User: The target is a thiol-disulfide oxidoreductase DCC family protein from Maricaulis: MTHANAVTAYYDDLCPICRHEMGAYVNKAPDLIRLHDCNGELPADIDRDAALASLHVRLPDGRVETGWSAFLAIWERMPEESRGLRWLARLTRPAPIRIVLNQIYLWLAPLRPRDRCRDGVCERPN

The starting binder is an antibody Fv: VH: QVQLQESGPGLVKPSQTLSLTCSFSGFSFSTSNVAVGWIRQPSGKGLEWLAHIFSSNYKYYNPSLKSRLTISKDTSKNQVSLKITSVTAADTAVYFCAHISTFSGGMAYWGQGTLVTVSS VL: DIQMTQSTSSLSASVGDRVTITCRASQSIDKSLNWYQQKPGKAVKLLIYYASTLQSGVPSRFSGSGSGTDYTLTISSLQQEDFATYFCQQYLIYPLTFGQGTKLEIK

Predicted complex (target, then binder):
Amino acid sequence: MTHANAVTAYYDDLCPICRHEMGAYVNKAPDLIRLHDCNGELPADIDRDAALASLHVRLPDGRVETGWSAFLAIWERMPEESRGLRWLARLTRPAPIRIVLNQIYLWLAPLRPRDRCRDGVCERPN
Amino acid sequence: QVQLQESGPGLVKPSQTLSLTCSFSGFSFSTSNVAVGWIRQPSGKGLEWLAHIFSSNYKYYNPSLKSRLTISKDTSKNQVSLKITSVTAADTAVYFCAHISTFSGGMAYWGQGTLVTVSS
Amino acid sequence: DIQMTQSTSSLSASVGDRVTITCRASQSIDKSLNWYQQKPGKAVKLLIYYASTLQSGVPSRFSGSGSGTDYTLTISSLQQEDFATYFCQQYLIYPLTFGQGTKLEIK
């Protein structure tokens, strides 16, 4: 049964760090976190270049959060055993902190390594 | 306040190229992650999506019209253009432009539409 | 391509009635469905996005539901201004496709 508070994370499966991190979140909260590889088919309200550049998370009401705000949505759904992530979400949610951290994230995101293909799925053509 | 307005030729002869322009205000490709697209409606019929273009310049086209469509944007003028080549009577329709928000979903804001008639 | 089917092309109702309009997708669209209202001479109006989320400024008498392939738009107490044509539209997979429309008429 689909949980009413569940979110869908649109992530880059060709990025090993991203894949590992997203896999950990699903293992911790399998009823609340769903994954969608942004190298495949995407819904029309998500721009592929934007989704490859930063994490996108679809909220239960259909809105999409990006960047640090997308991580906040994931972290606030973590179980009690991962209360540090929930504390991180609470402490970094205020706008001045969230904006600064989002900018740092955007500066670092292009540096992450990417495979060209995984499990028969390859990076999109230029 | 978001507004979109279509402009077009009104009457086009068969085999010619139909050119449409959407002028908008209340948002900009330079400041938001949005798409603007084109939908048409023949008289008494349903809606048909034609194309849209994102702020990133990523473009999508309806494959049923294949290579006949070209969409482009001019960010500085807040305009999006659509060209349809080799028009026929089947291309007679009201043409709408619409804003697609990546934050609120859906085509939240539409223009009033412009009628284009293809007739000799 | 995903075909969107609105099985009823025309529906007659009276002011105050509860009206339900249905839309079926040819494959699962994961709630990636919008509802629009069209009146002659007016801009098309978005009512519902993501199957059930009410667009800002839309009266609360409108509601949407469904999942998978079957979706509904409900007007709980029909008003005079609600007589229009209603379209569903999927946005999960390109090309974007619309239902053929359901015209809501005065009985």

Where do they meet?

Expert: Mainly along target residues 44–49 and 58–64, which include several aspartates. Binder residues carry H: or L: for the heavy or light chain, target residues have no prefix, and numbering is sequential along each chain. All structures and outcomes here come from computation, not an assay.

User: Each trial is compared with the best design so far, the reference. H:S56 hydrogen-bonds to D47 and rests against D49. What's the likely effect of S to N at position H:56?

Expert: Likely a large loss in binding. The variant cannot be placed reliably on the target. Asparagine may be too long to reproduce the hydroxyl's bond to D47.

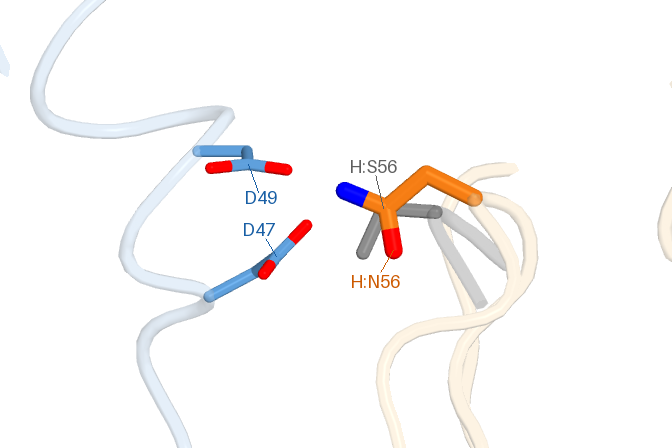
S to N at position H:56, overlaid on the reference pose, with the old side chain gray, the new one orange, and target residues D47 and D49 blue. Dashes in these pictures mark polar contacts in a single prediction; the text counts only contacts that most of the models share.

User: H:N33 grazes D47 and A50. If you tried N to W at position H:33, what would you anticipate?

Expert: A steep decline in predicted binding. No dependable arrangement emerges, perhaps because tryptophan is too bulky here.

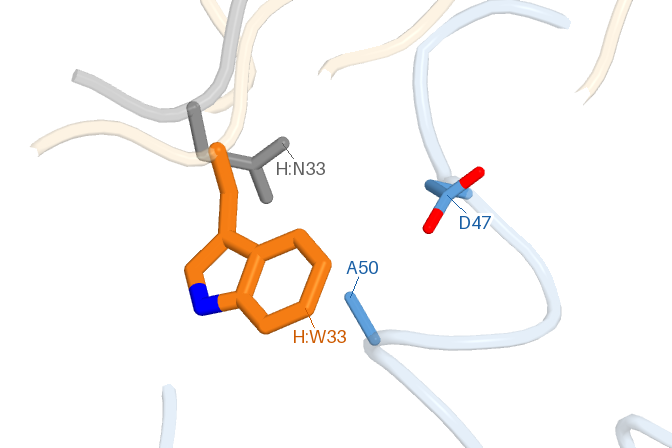
N to W at position H:33, with D47 and A50.

User: H:Y58 lies against R48 and D49. Where does Y to E at position H:58 stand?

Expert: Ahead of the reference in predicted binding, so it is kept. The glutamate touches D49, and L:I93 gains contact with E41. That added contact may help, but the local chemistry doesn't explain the gain, since H:E58 and D49 carry like charges.

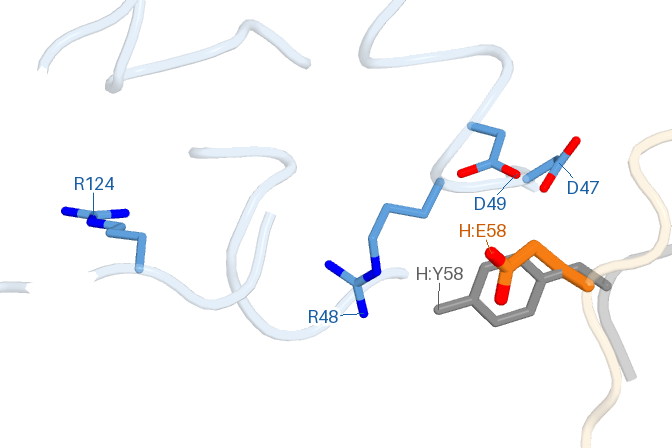
Y to E at position H:58, with D47, R48, D49 and R124.

User: H:F103 forms a backbone-to-backbone hydrogen bond with V64. What's the likely effect of F to T at position H:103?

Expert: Likely a gain in binding, and the substitution joins the reference. The backbone bond persists, so the ring appears dispensable, though the contacts don't show why threonine does better.

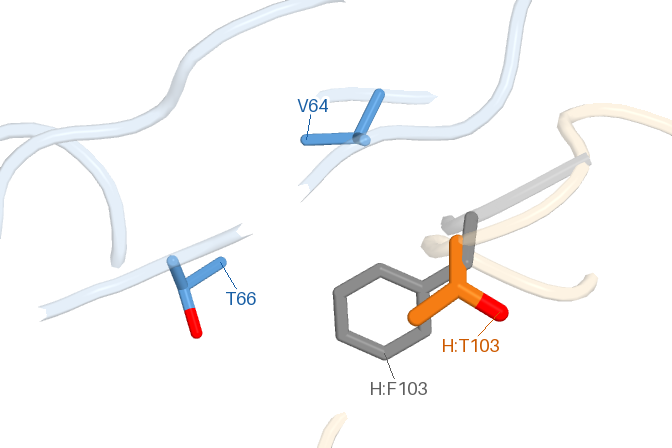
F to T at position H:103, with V64 and T66.

User: H:G105 brushes D45, and framework residue L:Y49 leans on R63. What would you anticipate from G to L at position H:105 with Y to E at position L:49?

Expert: A sharp decline in predicted binding, with no trustworthy complex. Leucine may crowd D45, or R63 may need the ring beside it; this trial cannot separate the two.

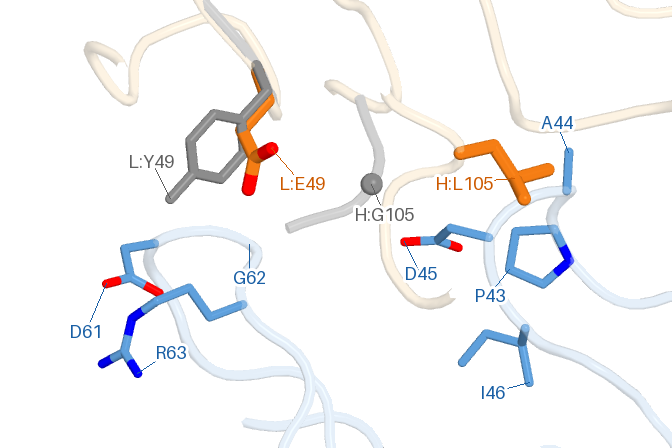
G to L at position H:105 and Y to E at position L:49, overlaid on the reference pose near D45 and R63.

User: H:T102 contacts D45, and H:T103 holds the backbone bond to V64. Where does T to K at position H:102 with T to I at position H:103 stand?

Expert: Far behind the reference, by prediction. Its placement is uncertain, so neither substitution can be singled out. Putting a positive charge near an aspartate evidently guarantees nothing.

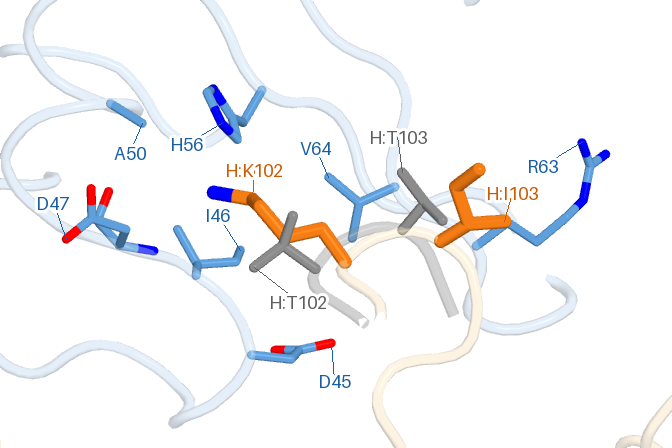
T to K at position H:102 and T to I at position H:103, with D45, D47 and V64.

User: H:F54 sits against I46 and D47. What's the likely effect of F to Y at position H:54?

Expert: Likely a loss in binding. Tyrosine still touches D47 and adds a hydrogen bond to the A44 backbone, but gives up I46. That hydrophobic contact seems worth more than the new bond.

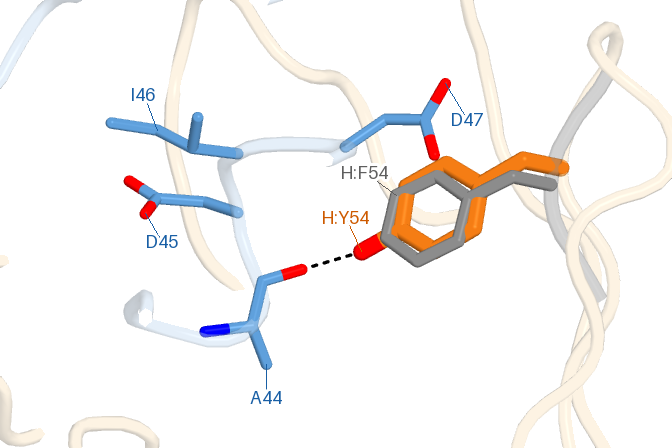
F to Y at position H:54, with A44, I46 and D47.

User: H:S56 bonds to D47 and touches D49, while L:S32 has no consistent partner. What would you anticipate from S to T at position H:56 with S to Y at position L:32?

Expert: An improvement in predicted binding, and both carry forward. Threonine retains serine's contacts and adds packing against D47. Tyrosine hydrogen-bonds to the target's Y10 and R58 and lies against P43 and R58. Its longer reach plausibly helps, but the gain belongs to the pair.

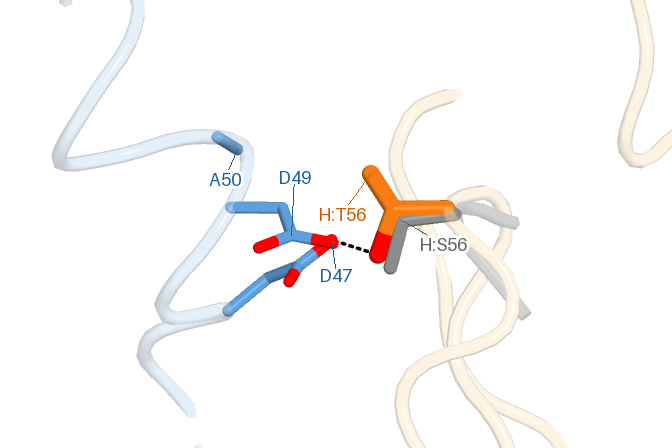
S to T at position H:56, with D47, D49 and A50.

User: H:T102 now only skims D45 and V64, while L:Y50 covers R58, D61 and G62. Where does T to L at position H:102 with Y to G at position L:50 stand?

Expert: Far behind the reference in predicted binding, without a reliable docking. Glycine removes a broad contact surface, a plausible cause, although leucine may contribute.

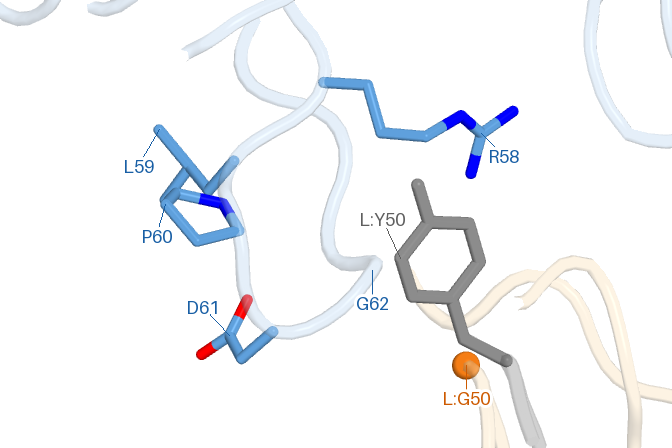
Y to G at position L:50, with R58, D61 and G62.

User: L:Y91 shares a backbone hydrogen bond with A44 and presses against D45. What's the likely effect of Y to T at position L:91?

Expert: Likely a large loss in binding. The backbone bond survives but the D45 contact disappears, suggesting that the ring matters in its own right.

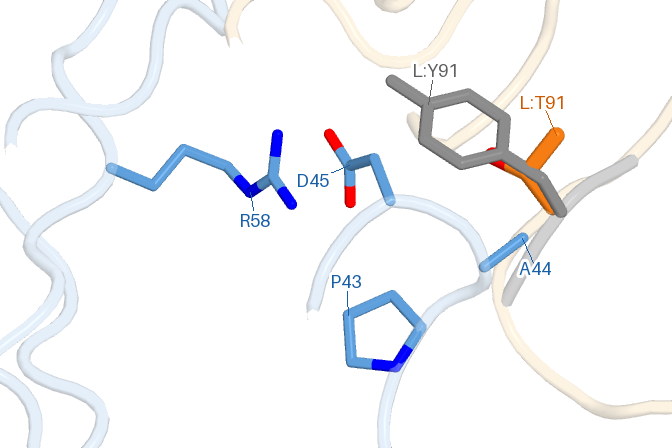
Y to T at position L:91, with A44 and D45.

User: H:Y60 only just reaches R48. What would you anticipate from Y to F at position H:60?

Expert: Essentially no change in predicted binding, so the reference stays. Phenylalanine makes no lasting target contact, and H:E58 stops packing against D49. Both lost contacts therefore look minor.

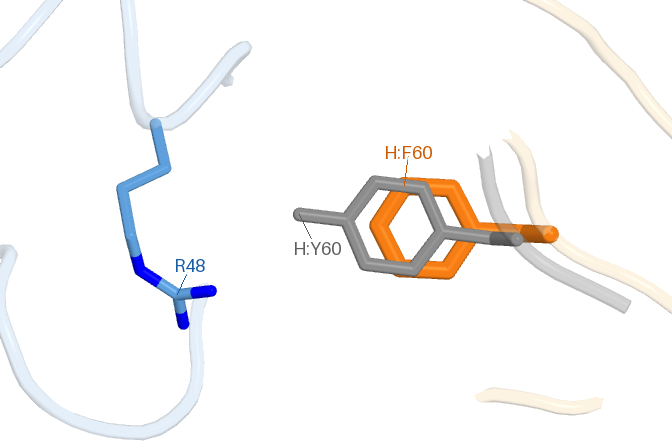
Y to F at position H:60, with R48.

User: H:F54 meets I46 and D47, and L:Y91 meets A44 and D45. Where does F to M at position H:54 with Y to R at position L:91 stand?

Expert: Far behind the reference, as modelled, and with no clear fit. Two rings give way to flexible chains, and either loss could be responsible.

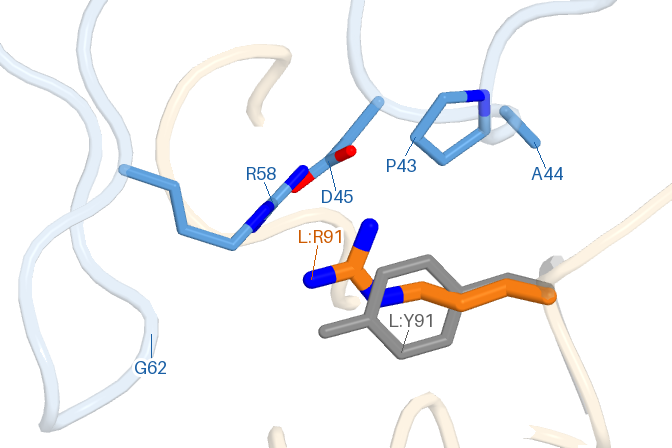
Y to R at position L:91, overlaid on the reference pose near A44, D45 and R58.

User: What's the likely effect of F to R at position H:54 alone, replacing the ring beside I46 and D47?

Expert: Likely a large loss in binding. The geometry is unresolved. Arginine could in principle pair with D47, but probably makes a poor neighbor for nonpolar I46.

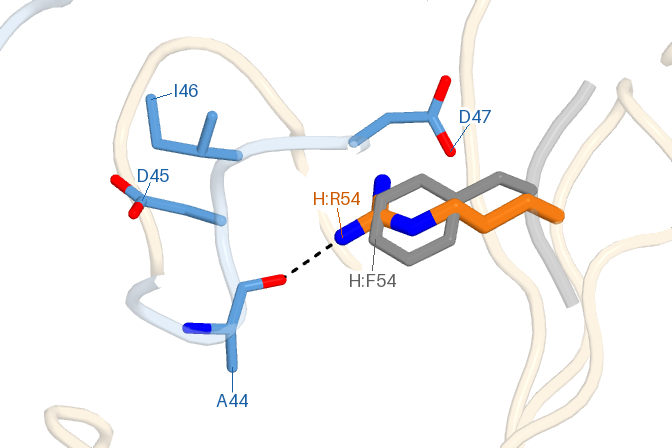
F to R at position H:54, with D45, I46 and D47.

User: L:Y50 spans R58, D61 and G62. What would you anticipate from Y to V at position L:50?

Expert: A severe decline in predicted binding, with no settled orientation. Valine is hydrophobic but presumably too short to cover this stretch as a flat ring does.

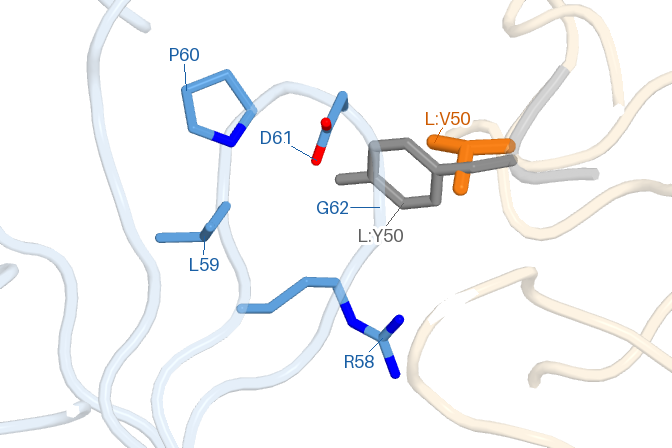
Y to V at position L:50, with R58, D61 and G62.

User: Back at the ring touching I46 and D47, where does F to N at position H:54 stand?

Expert: Far behind the reference in predicted binding. Its contacts can't be assigned reliably, but a small polar amide seems unable to replace the packing against I46.

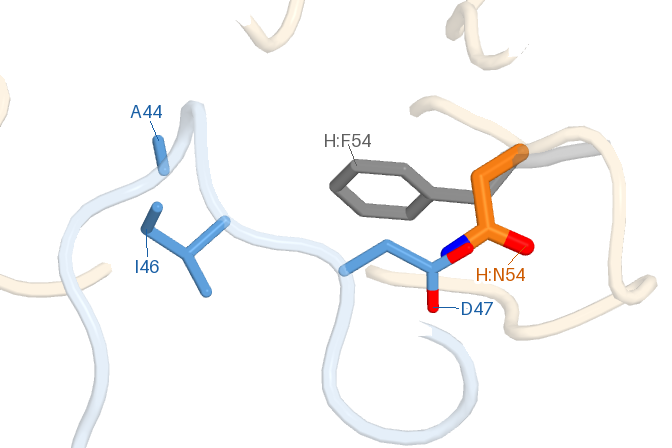
F to N at position H:54, overlaid on the reference pose near A44, I46 and D47.

User: H:G105 lightly touches D45, and L:D30 has no regular target contact. What's the likely effect of G to N at position H:105 with D to Q at position L:30?

Expert: Likely a loss in binding. Asparagine hydrogen-bonds to R58 and the G62 backbone, glutamine finds no steady partner, and H:T103 loses its bond to V64. Replacing glycine may reshape the loop, though neither substitution is tested alone.

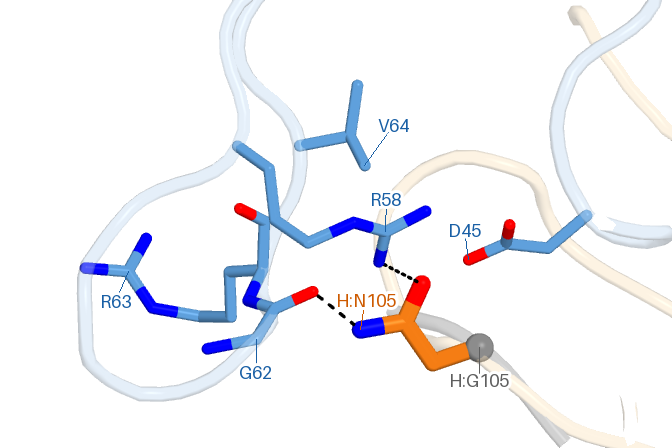
G to N at position H:105, with D45, R58, G62 and V64.

User: Which design ranks best overall?

Expert: The one combining Y to E at position H:58, F to T at position H:103, S to T at position H:56 and S to Y at position L:32. It is predicted to bind far better than the start, with moderate confidence in the modelled interface.

Its sequence is: VH: QVQLQESGPGLVKPSQTLSLTCSFSGFSFSTSNVAVGWIRQPSGKGLEWLAHIFSTNEKYYNPSLKSRLTISKDTSKNQVSLKITSVTAADTAVYFCAHISTTSGGMAYWGQGTLVTVSS VL: DIQMTQSTSSLSASVGDRVTITCRASQSIDKYLNWYQQKPGKAVKLLIYYASTLQSGVPSRFSGSGSGTDYTLTISSLQQEDFATYFCQQYLIYPLTFGQGTKLEIK

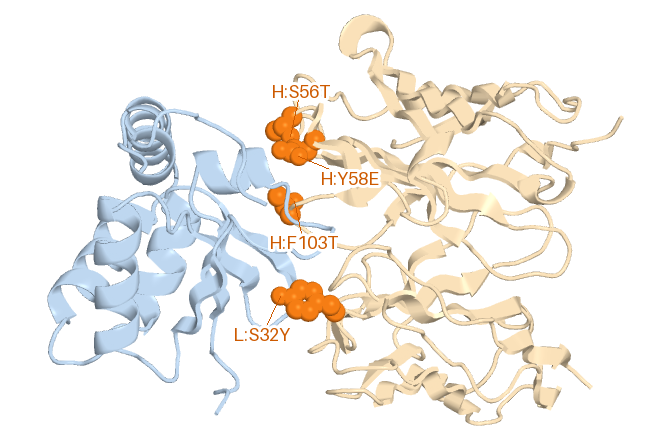
The whole final complex, with the target pale blue, the binder pale orange, and side chains that differ from the start as orange spheres.

User: What does this target want from a binder?

Expert: The predictions favor aromatic rings across the site: phenylalanine at H:54 against I46 and D47, tyrosine at L:50 over R58, D61 and G62, and tyrosine at L:91 against D45. As a pair, they favor threonine at H:56, keeping a hydroxyl on D47, and tyrosine at L:32, reaching Y10 and R58. Glutamate at H:58 and threonine at H:103 are preferred for less clear reasons. L:Y49 on R63, L:T53 on D61, and L:Y94 and L:L96 on A44 complete the interface.

They also favor preserving the backbone bonds to A44 and V64 and, more tentatively, H:G105 and H:T102. They argue against tryptophan at H:33, asparagine at H:56, shrinking the rings at L:50 or L:91, and trading the hydrophobic contact at H:54 for a charge or an extra hydrogen bond.